Designing a minibinder for a helical site on Mpv17-like protein 2

The problem with this site on Mpv17-like protein 2, from Chironomidae, is how to grip a largely hydrophobic surface in one definite orientation. Its helices present aromatic and aliphatic side chains, with a few lysines and serines among them. None of the binders here has been made or tested, so structures and binding effects alike are predictions.

Target: MRKLLISFYKKTAQVVNDQHTALFGKYLLLTNTVSSGFLMYIGEYFAQRIQKSKNMNENGYDREKMKQLAVVGLSQGPLHHYTYMWMERLLPGNAKSTIVKKIMSDQFIVSPVFILHYFYTSYFLEGRKVTETNELLKDKFLKVYVADWLVWPATQFINFQFVPLQYRVLYINMITMFYNIFLCYVKNERH

Starting binder, 86 residues: SERRERLYDRLLRQFIEAPAEVFSYFLALPKFDPDDEDDEEGNRVFDELIASFFKHWGVAAYLFLVMQYPDEDVVDYVEAAFDANN

A model of the two together, with the target as the first chain:
């Protein structure tokens, strides 16, 4: 009995390890894409649950917004995947000067591009015209970009220094999810 | 307050203009080779890039504080710190 249970545990652990190795190796693009969409969906779900709790549970969930953010995440997943792949290729290693260059590239090039991608994709899914989105961005872009400077240089230092390349997209997506949930908890409104 | 608005405009102007300065140091950096300590000119330009980057990071923090916390004590602190770094 005990030997059979130990053997079952060992075989199960081997299957889990083999799946993990494949998901973060051969299928890395798929893993990053699916997890980005999923974590955006879950993040929006918990943000709405916090808002519902603070608003005395008056309204139901906006499931269409959850789906729209999942689509945004699915589109950002490949973009982040290739961004970190090329960044490591162009700036290999984790020497101090190399890490600073990665953070600079992230803050001055990557961050603005992803902020623009987020807003254009999100507003397009809401049915807004490009001209309307441009007007909304004039105020929102600066606020988001300034806020990114408070959080992301330190967060990306940890990412580029300590997180292996295959986990970097998952790392930033999890940080983004928890940060947005925390902001909703501290404030009455996430935006 | 008029003082807060002038400080906000100064910070915003520098925040918008600083990417060009940082980018100019990035373009002036010698052929990319991480941590080649024998390249004195490359090290000097890199140190200037780092200094410019941290200055920009500080401006972003000051801009955020002025945007979120318009108290006169905060404005006084930010203005003094910004002037000291300029």
């Amino acid at each position: 009995m005990r030997k059979l249970l130990i053997s079952f545990y060992k075989k199960t652990a081997q299957v889990v390890n083999d799946q993990h190795t494949a998901l973060f190796g051969k299928y890395l693009l798929l893993t990053n894409t699916v997890s980005s969409g999923f974590l955006m969906y879950i993040g929006e779900y918990f943000a709405q649950r916090i808002q519902k709790s603070k608003n005395m549970n008056e309204n139901g969930y906006d499931r269409e917004k959850m789906k729209q953010l999942a689509v945004v995440g699915l589109s950002q997943g490949p973009l982040h995947h290739y961004t970190y792949m090329w960044m490591e290729r162009l700036l290999p290693g984790n020497a101090k000067s190399t890490i600073v260059k990665k953070i600079m590239s992230d803050q001055f090039i990557v961050s603005p591009v992803f902020i623009l991608h987020y807003f254009y994709t999100s507003y397009f899914l809401e049915g807004r015209k490009v001209t309307e989105t441009n007007e909304l961005l004039k105020d929102k872009f600066l606020k988001v970009y300034v806020a990114d400077w408070l959080v992301w240089p330190a967060t990306q230092f940890i990412n580029f220094q300590f997180v292996p390349l295959q986990y970097r997209v998952l790392y930033i997506n999890m940080i983004t999810m928890f940060y947005n949930i925390f902001l909703c908890y501290v404030k009455n409104e996430r935006h | 307050s008029e003082r807060r608005e002038r400080l906000y405009d100064r910070l915003l102007r520098q925040f918008i203009e600083a990417p060009a300065e940082v980018f100019s140091y990035f373009l002036a950096l010698p052929k990319f080779d991480p941590d080649d300590e024998d390249d004195e000119e490359g090290n000097r330009v890199f140190d200037e890039l780092i200094a410019s980057f941290f200055k920009h990071w500080g401006v972003a923090a000051y801009l955020f504080l002025v945007m979120q916390y318009p108290d006169e004590d905060v404005v006084d602190y930010v203005e003094a710190a910004f002037d000291a770094n300029n």

The starting binder has no reliably modelled pose on the target. Each variant is built from the best design so far, the parent, and compared with it.

Applying V22L and E37D yields a binder predicted to be tighter. In helix 1, L22 rests against target F108, while D37 in the loop makes no lasting contact. The longer hydrophobic side chain is the likelier cause, although the replacements are not tested separately. Both carry forward.

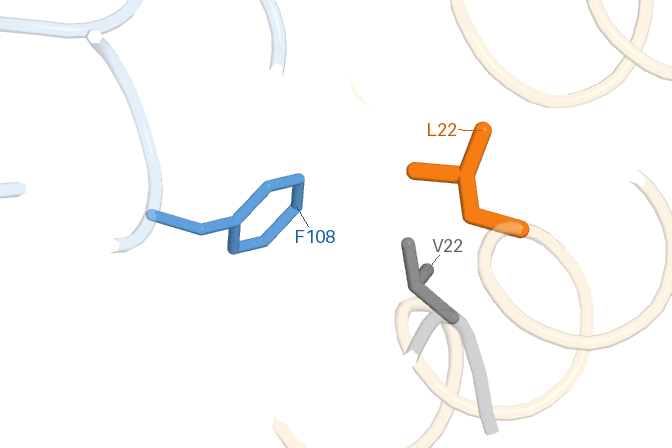
V22L beside target F108, with the old side chain gray, the new one orange and the target blue. The close-ups each come from a single predicted structure, whose polar contacts are dashed; the text counts only contacts that most of the models share.

With F53Y and A60E, predicted binding is far worse than the parent's. Both sit in helix 2, where F53 meets target I103, W149 and P153, and A60 also meets W149. The variant has no dependable pose. Burying a hydroxyl or a carboxylate against these residues could be costly, and neither is kept.

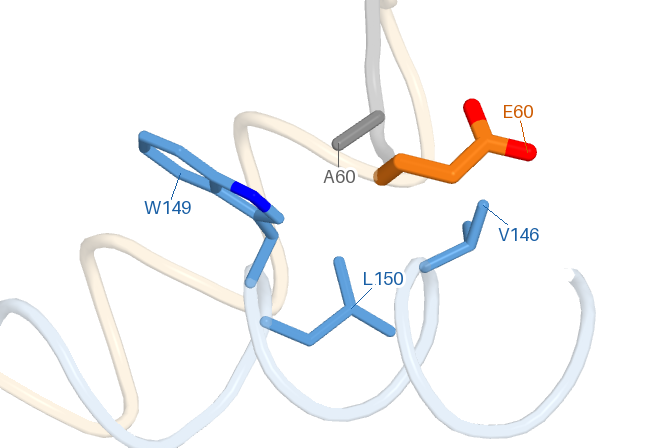
A60E laid onto the parent's pose, with target V146, W149 and L150.

The next change combines F23I, H56L and A60V, and the computed outcome is a steep decline. In the parent, F23 lies against target M104 and F108, while H56 and A60 touch target W149. No convincing pose survives, perhaps because two rings are lost or because valine crowds the tryptophan. The parent stays.

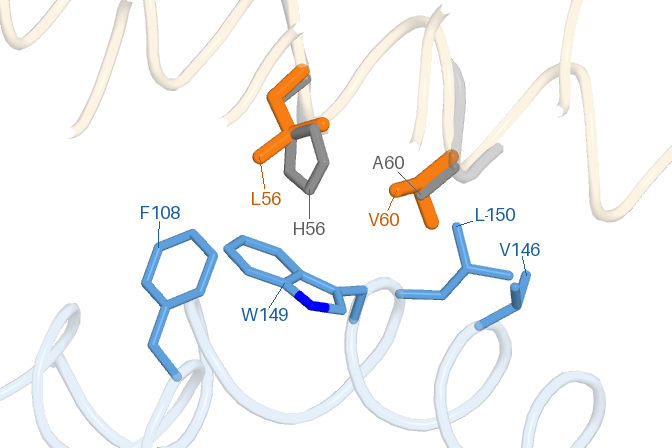
A60V and H56L, with target F108, V146, W149 and L150.

So, P19Q, N43Q and G58S versus the parent: the variant is predicted to bind far more tightly. In helix 1, Q19 keeps proline's contact with target F108, adds packing against Y145, and hydrogen bonds to Y145 and W149. Binder L22 now also reaches target M104 and W149, although some contacts around target K96 to K101 go. Neither Q43 nor S58 steadily touches the target, so glutamine 19 probably matters most, its amide pairing with the polar groups of two aromatic side chains. All three carry forward.

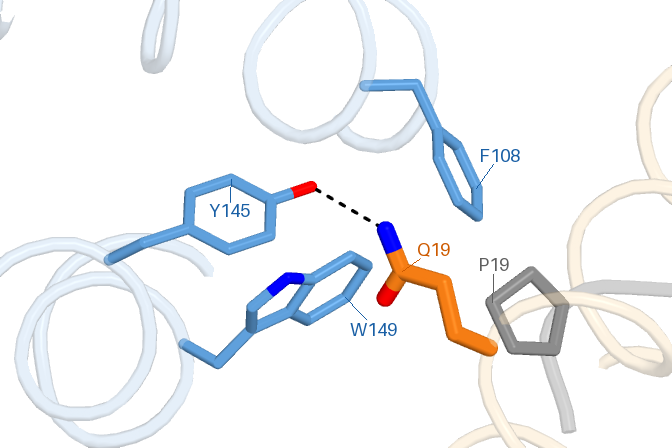
P19Q, with target F108, Y145 and W149.

Next come L11I and A18S, a predicted improvement on the parent. Neither helix 1 position holds a target contact before or after, and binder L12 loses its contact with target L142. The contacts do not explain the gain, but this variant becomes the parent.

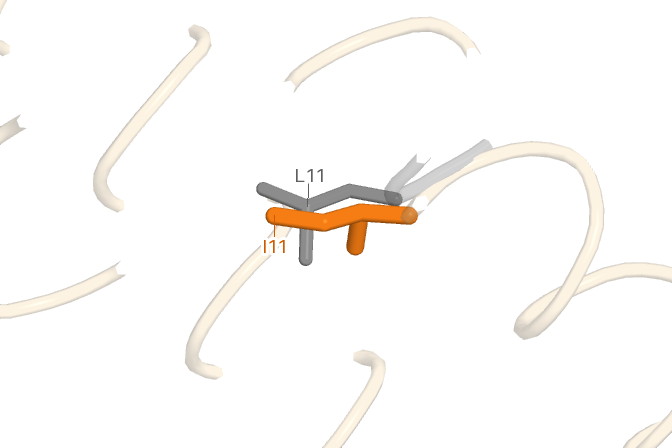
L11I, with no target residue near enough to draw.

Introducing F15Y, F23R and F26T yields a binder modelled as roughly equivalent to the parent. Of target Y145, V146 and W149, position 15 retains only V146. Binder T26 keeps target M104 but loses S105 and F108, while R23 still meets F108. Binder Q19 loses its hydrogen bonds, and L49 gains target V100. That net loss leaves the even result unexplained, and the parent stays.

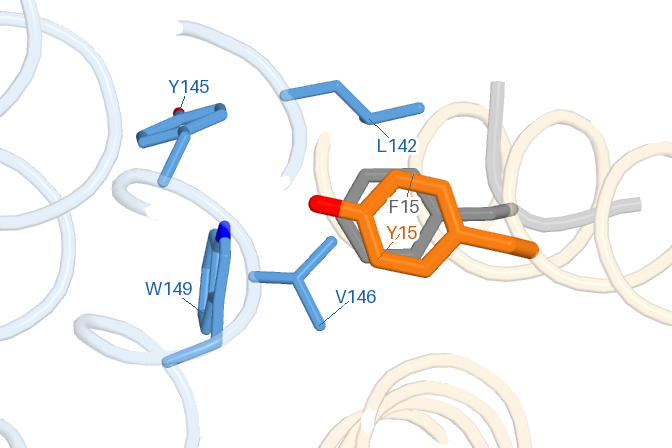
F15Y, with target L142, Y145, V146 and W149.

Against the parent, F15L with L63I and M67L is computed to be worse. Binder L15 only grazes target L142 and V146, and Q19 loses its packing on target Y145 and its bond to W149. In helix 2, I63 keeps target V146, while L67 trades V146 for L142. Losing the ring at 15 plausibly loosens this aromatic cluster. None is kept.

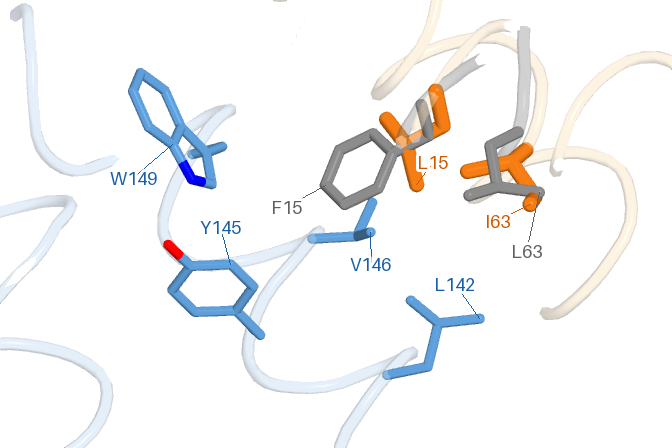
F15L and L63I, with target L142, Y145, V146 and W149.

Two charges are reversed, E17R and E48K, and the expected outcome is essentially no change in binding. Neither position, one in each helix, has a persistent target contact with either charge, which probably explains the indifference. The parent is retained.

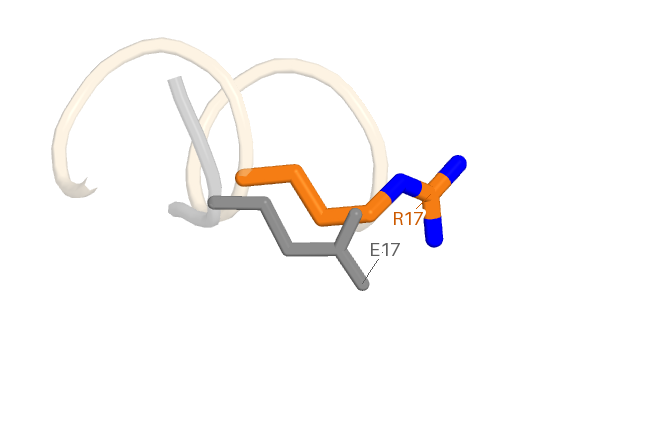
E17R, with no target residue near enough to draw.

Compare L29Y, F53K and L63A with the parent, and the variant is predicted to bind far more weakly. Binder Y29 adds packing on target S97 and V100 and a hydrogen bond to the S97 backbone. However, K53 gives up target M104, W149 and P153, A63 hardly reaches V146, and binder F64 loses target A147. The added contacts apparently cannot repay the lost hydrophobic packing of helix 2, and the variant is dropped.

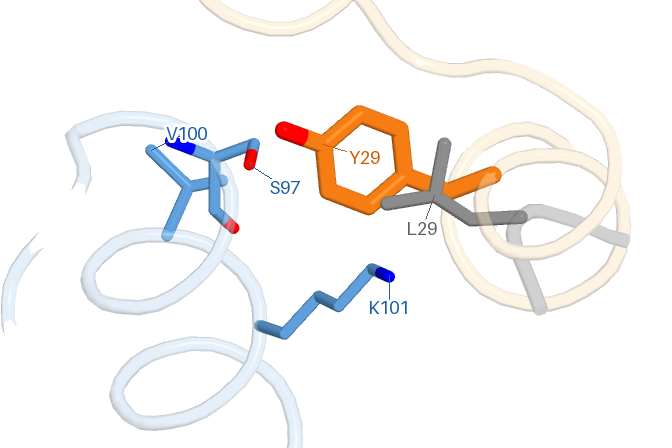
L29Y, with target S97, V100 and K101.

L22N with D35W is a predicted regression from the parent. Binder N22 keeps target F108 but loses M104 and W149, a nonpolar setting that should suit leucine better than an amide. In the loop, W35 exchanges a hydrogen bond to target S97 for packing on K96. Either loss could matter, and neither replacement stays.

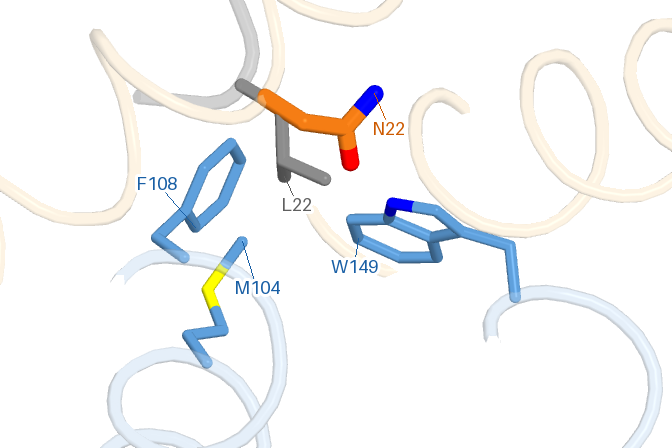
L22N, with target M104, F108 and W149.

Putting L22V and D35I into the parent yields about the same predicted binding. Valine also touches only target F108, and I35 packs against S97 without the hydrogen bond. Here, though, the backbones of binder P30 and K31 gain hydrogen bonds to target K101, which may compensate. The parent is unchanged.

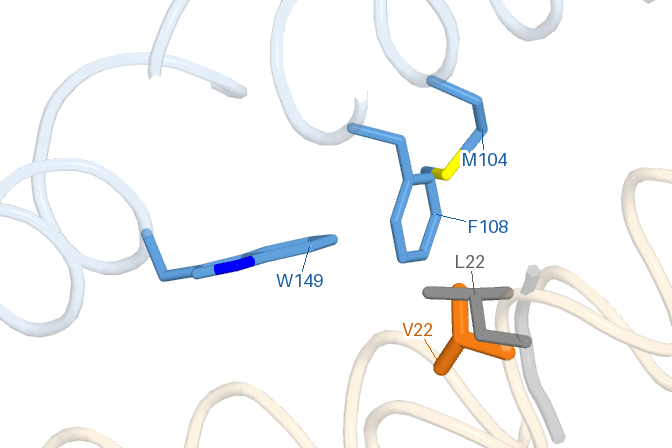
L22V, with target M104, F108 and W149.

For L22Y, D35Y and F53L, the prediction is far worse than for the parent. No trustworthy pose remains. The parent's L22 and F53 both touch target M104 and W149, so enlarging one while shrinking the other may spoil a shared fit. The aspartate that bonds to target S97 is also gone. All three are discarded.

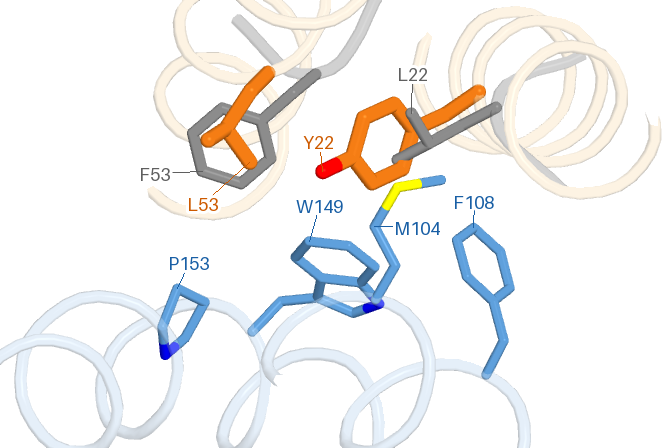
L22Y and F53L, with target M104, F108, W149 and P153.

The binder receives F23A and A60S, and the modelled outcome is little or no change. A23 still touches target F108, and S60 settles against L150, where alanine only brushed V146, W149 and L150. The ring at 23 thus looks dispensable in this parent, and a small polar residue seems to fit at 60. The parent stands.

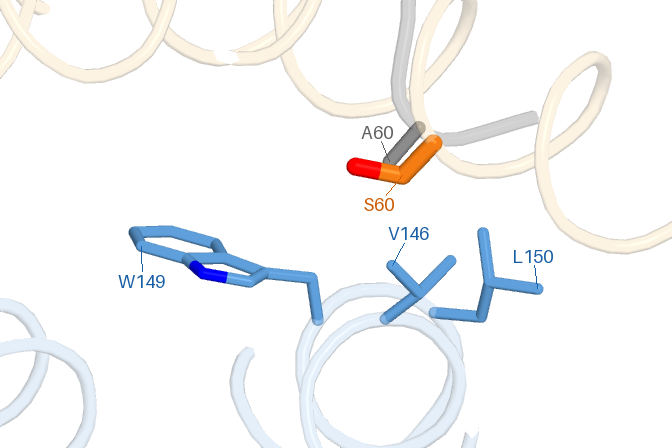
A60S, with target V146, W149 and L150.

So, L22V, F26Y and H56F versus the parent: they are predicted to bind about equally. Binder Y26 keeps the ring's contacts, adds target K101 and hydrogen bonds to S105, while F56 stays on target W149. In return, V22 loses target M104 and W149, and binder F15 and Q19 lose contacts with W149 too. Gains and losses may cancel, and nothing is carried forward.

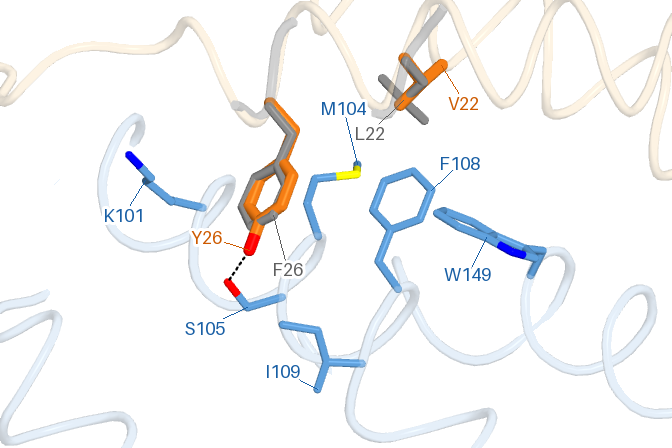
F26Y and L22V, with target K101, M104, S105, F108 and W149.

Then L22F with F64D: a computed step back from the parent. F22 touches the same target residues as leucine, though binder F26 loses target F108 and binder F53 loses M104. In helix 2, D64 keeps target L150 but loses K143 and A147, with no salt bridge to the lysine appearing. Crowding at 22 or lost hydrophobic surface at 64 could be responsible. The parent stays.

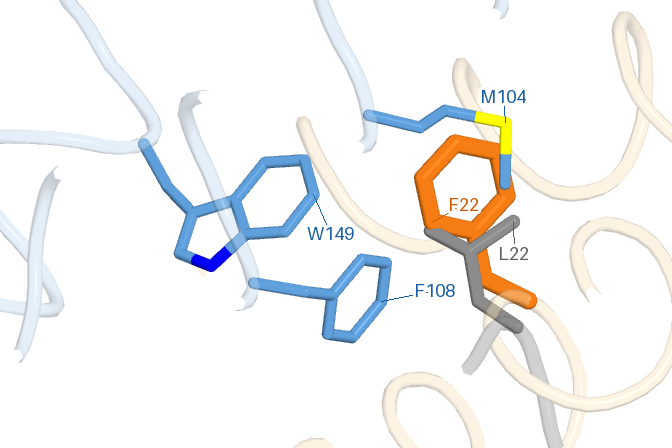
L22F, with target M104, F108 and W149.

Applying I50W, F64L and Q68Y yields a binder predicted to be looser. Along helix 2, W50 only skims target V100, which isoleucine packed against, and L64 trades target K143 for V146. Y68 leans on target K143 but lacks glutamine's hydrogen bond. The larger side chains seem to fit less well, although no single replacement is isolated. None is adopted.

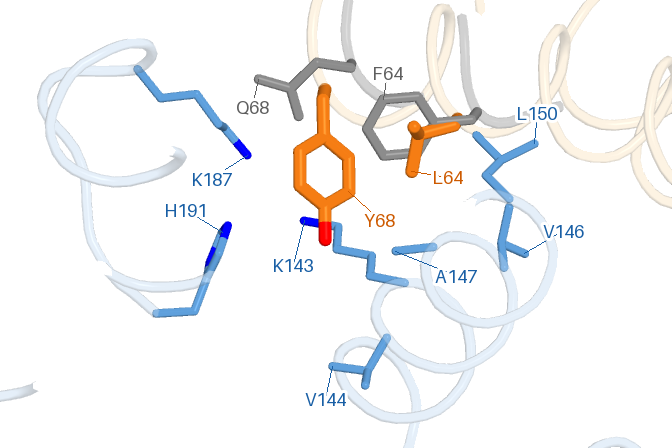
F64L and Q68Y, with target residues including K143, V146, A147 and L150.

With L29A and L63E, modelled binding is far worse than the parent's. In the parent, L29 lies against target K101 and L63 against V146, whereas the variant cannot be placed with confidence. Alanine shortens one hydrophobic side chain and glutamate would put a charge against valine, so either could contribute.

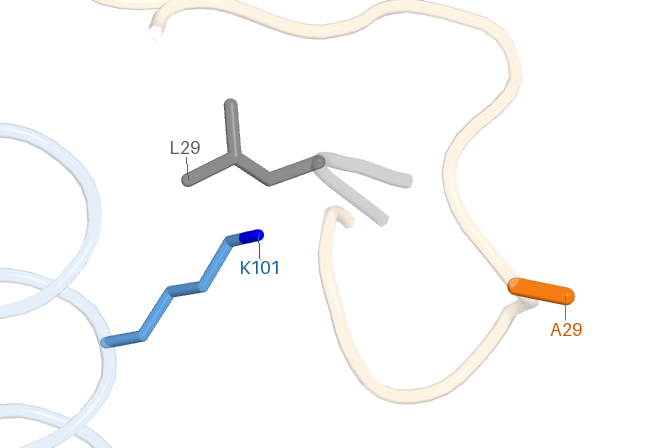
L29A laid onto the parent's pose, with target K101.

The best design overall carries L11I, A18S, P19Q, V22L, E37D, N43Q and G58S. It is predicted to bind far better than the start, with a confidently modelled interface.

Final binder: SERRERLYDRILRQFIESQAELFSYFLALPKFDPDDDDDEEGQRVFDELIASFFKHWSVAAYLFLVMQYPDEDVVDYVEAAFDANN

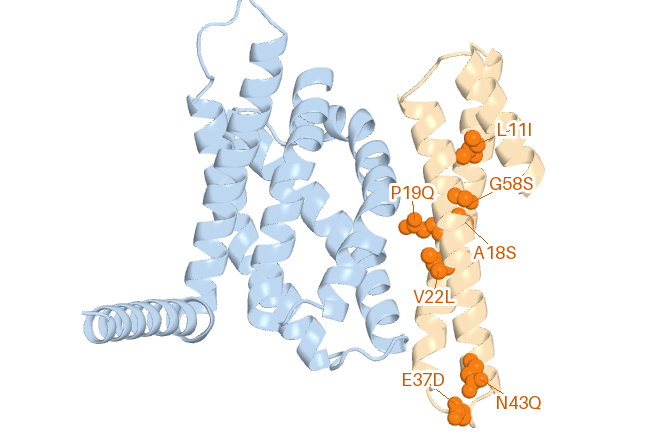
The final complex, with the target pale blue, the binder pale orange and side chains that differ from the start as orange spheres.

The predictions favor two binder helices converging on target W149 and its hydrophobic neighbors. On helix 1, that means F15 against target Y145, V146 and W149, a glutamine at 19 bonding to Y145 and W149, and a medium aliphatic residue at 22 against F108. Binder F26 and L29 extend the surface toward target M104 and K101, and loop residue D35 bonds to target S97, though 23, 26 and 35 accept some replacements.

On helix 2, the favored design has phenylalanines at 53 and 64, a small residue at 60, and nonpolar residues at 46, 50, 63 and 67. Binder H56 rests on target W149, W57 bonds to the target backbone at W149 and L150, and Q68 bonds to target K143. The predictions disfavor variants that put charge at 53, 60, 63 or 64, remove the ring at 15 or 53, or place asparagine or an aromatic residue at 22. Since every variant combines replacements, each of these preferences is an inference.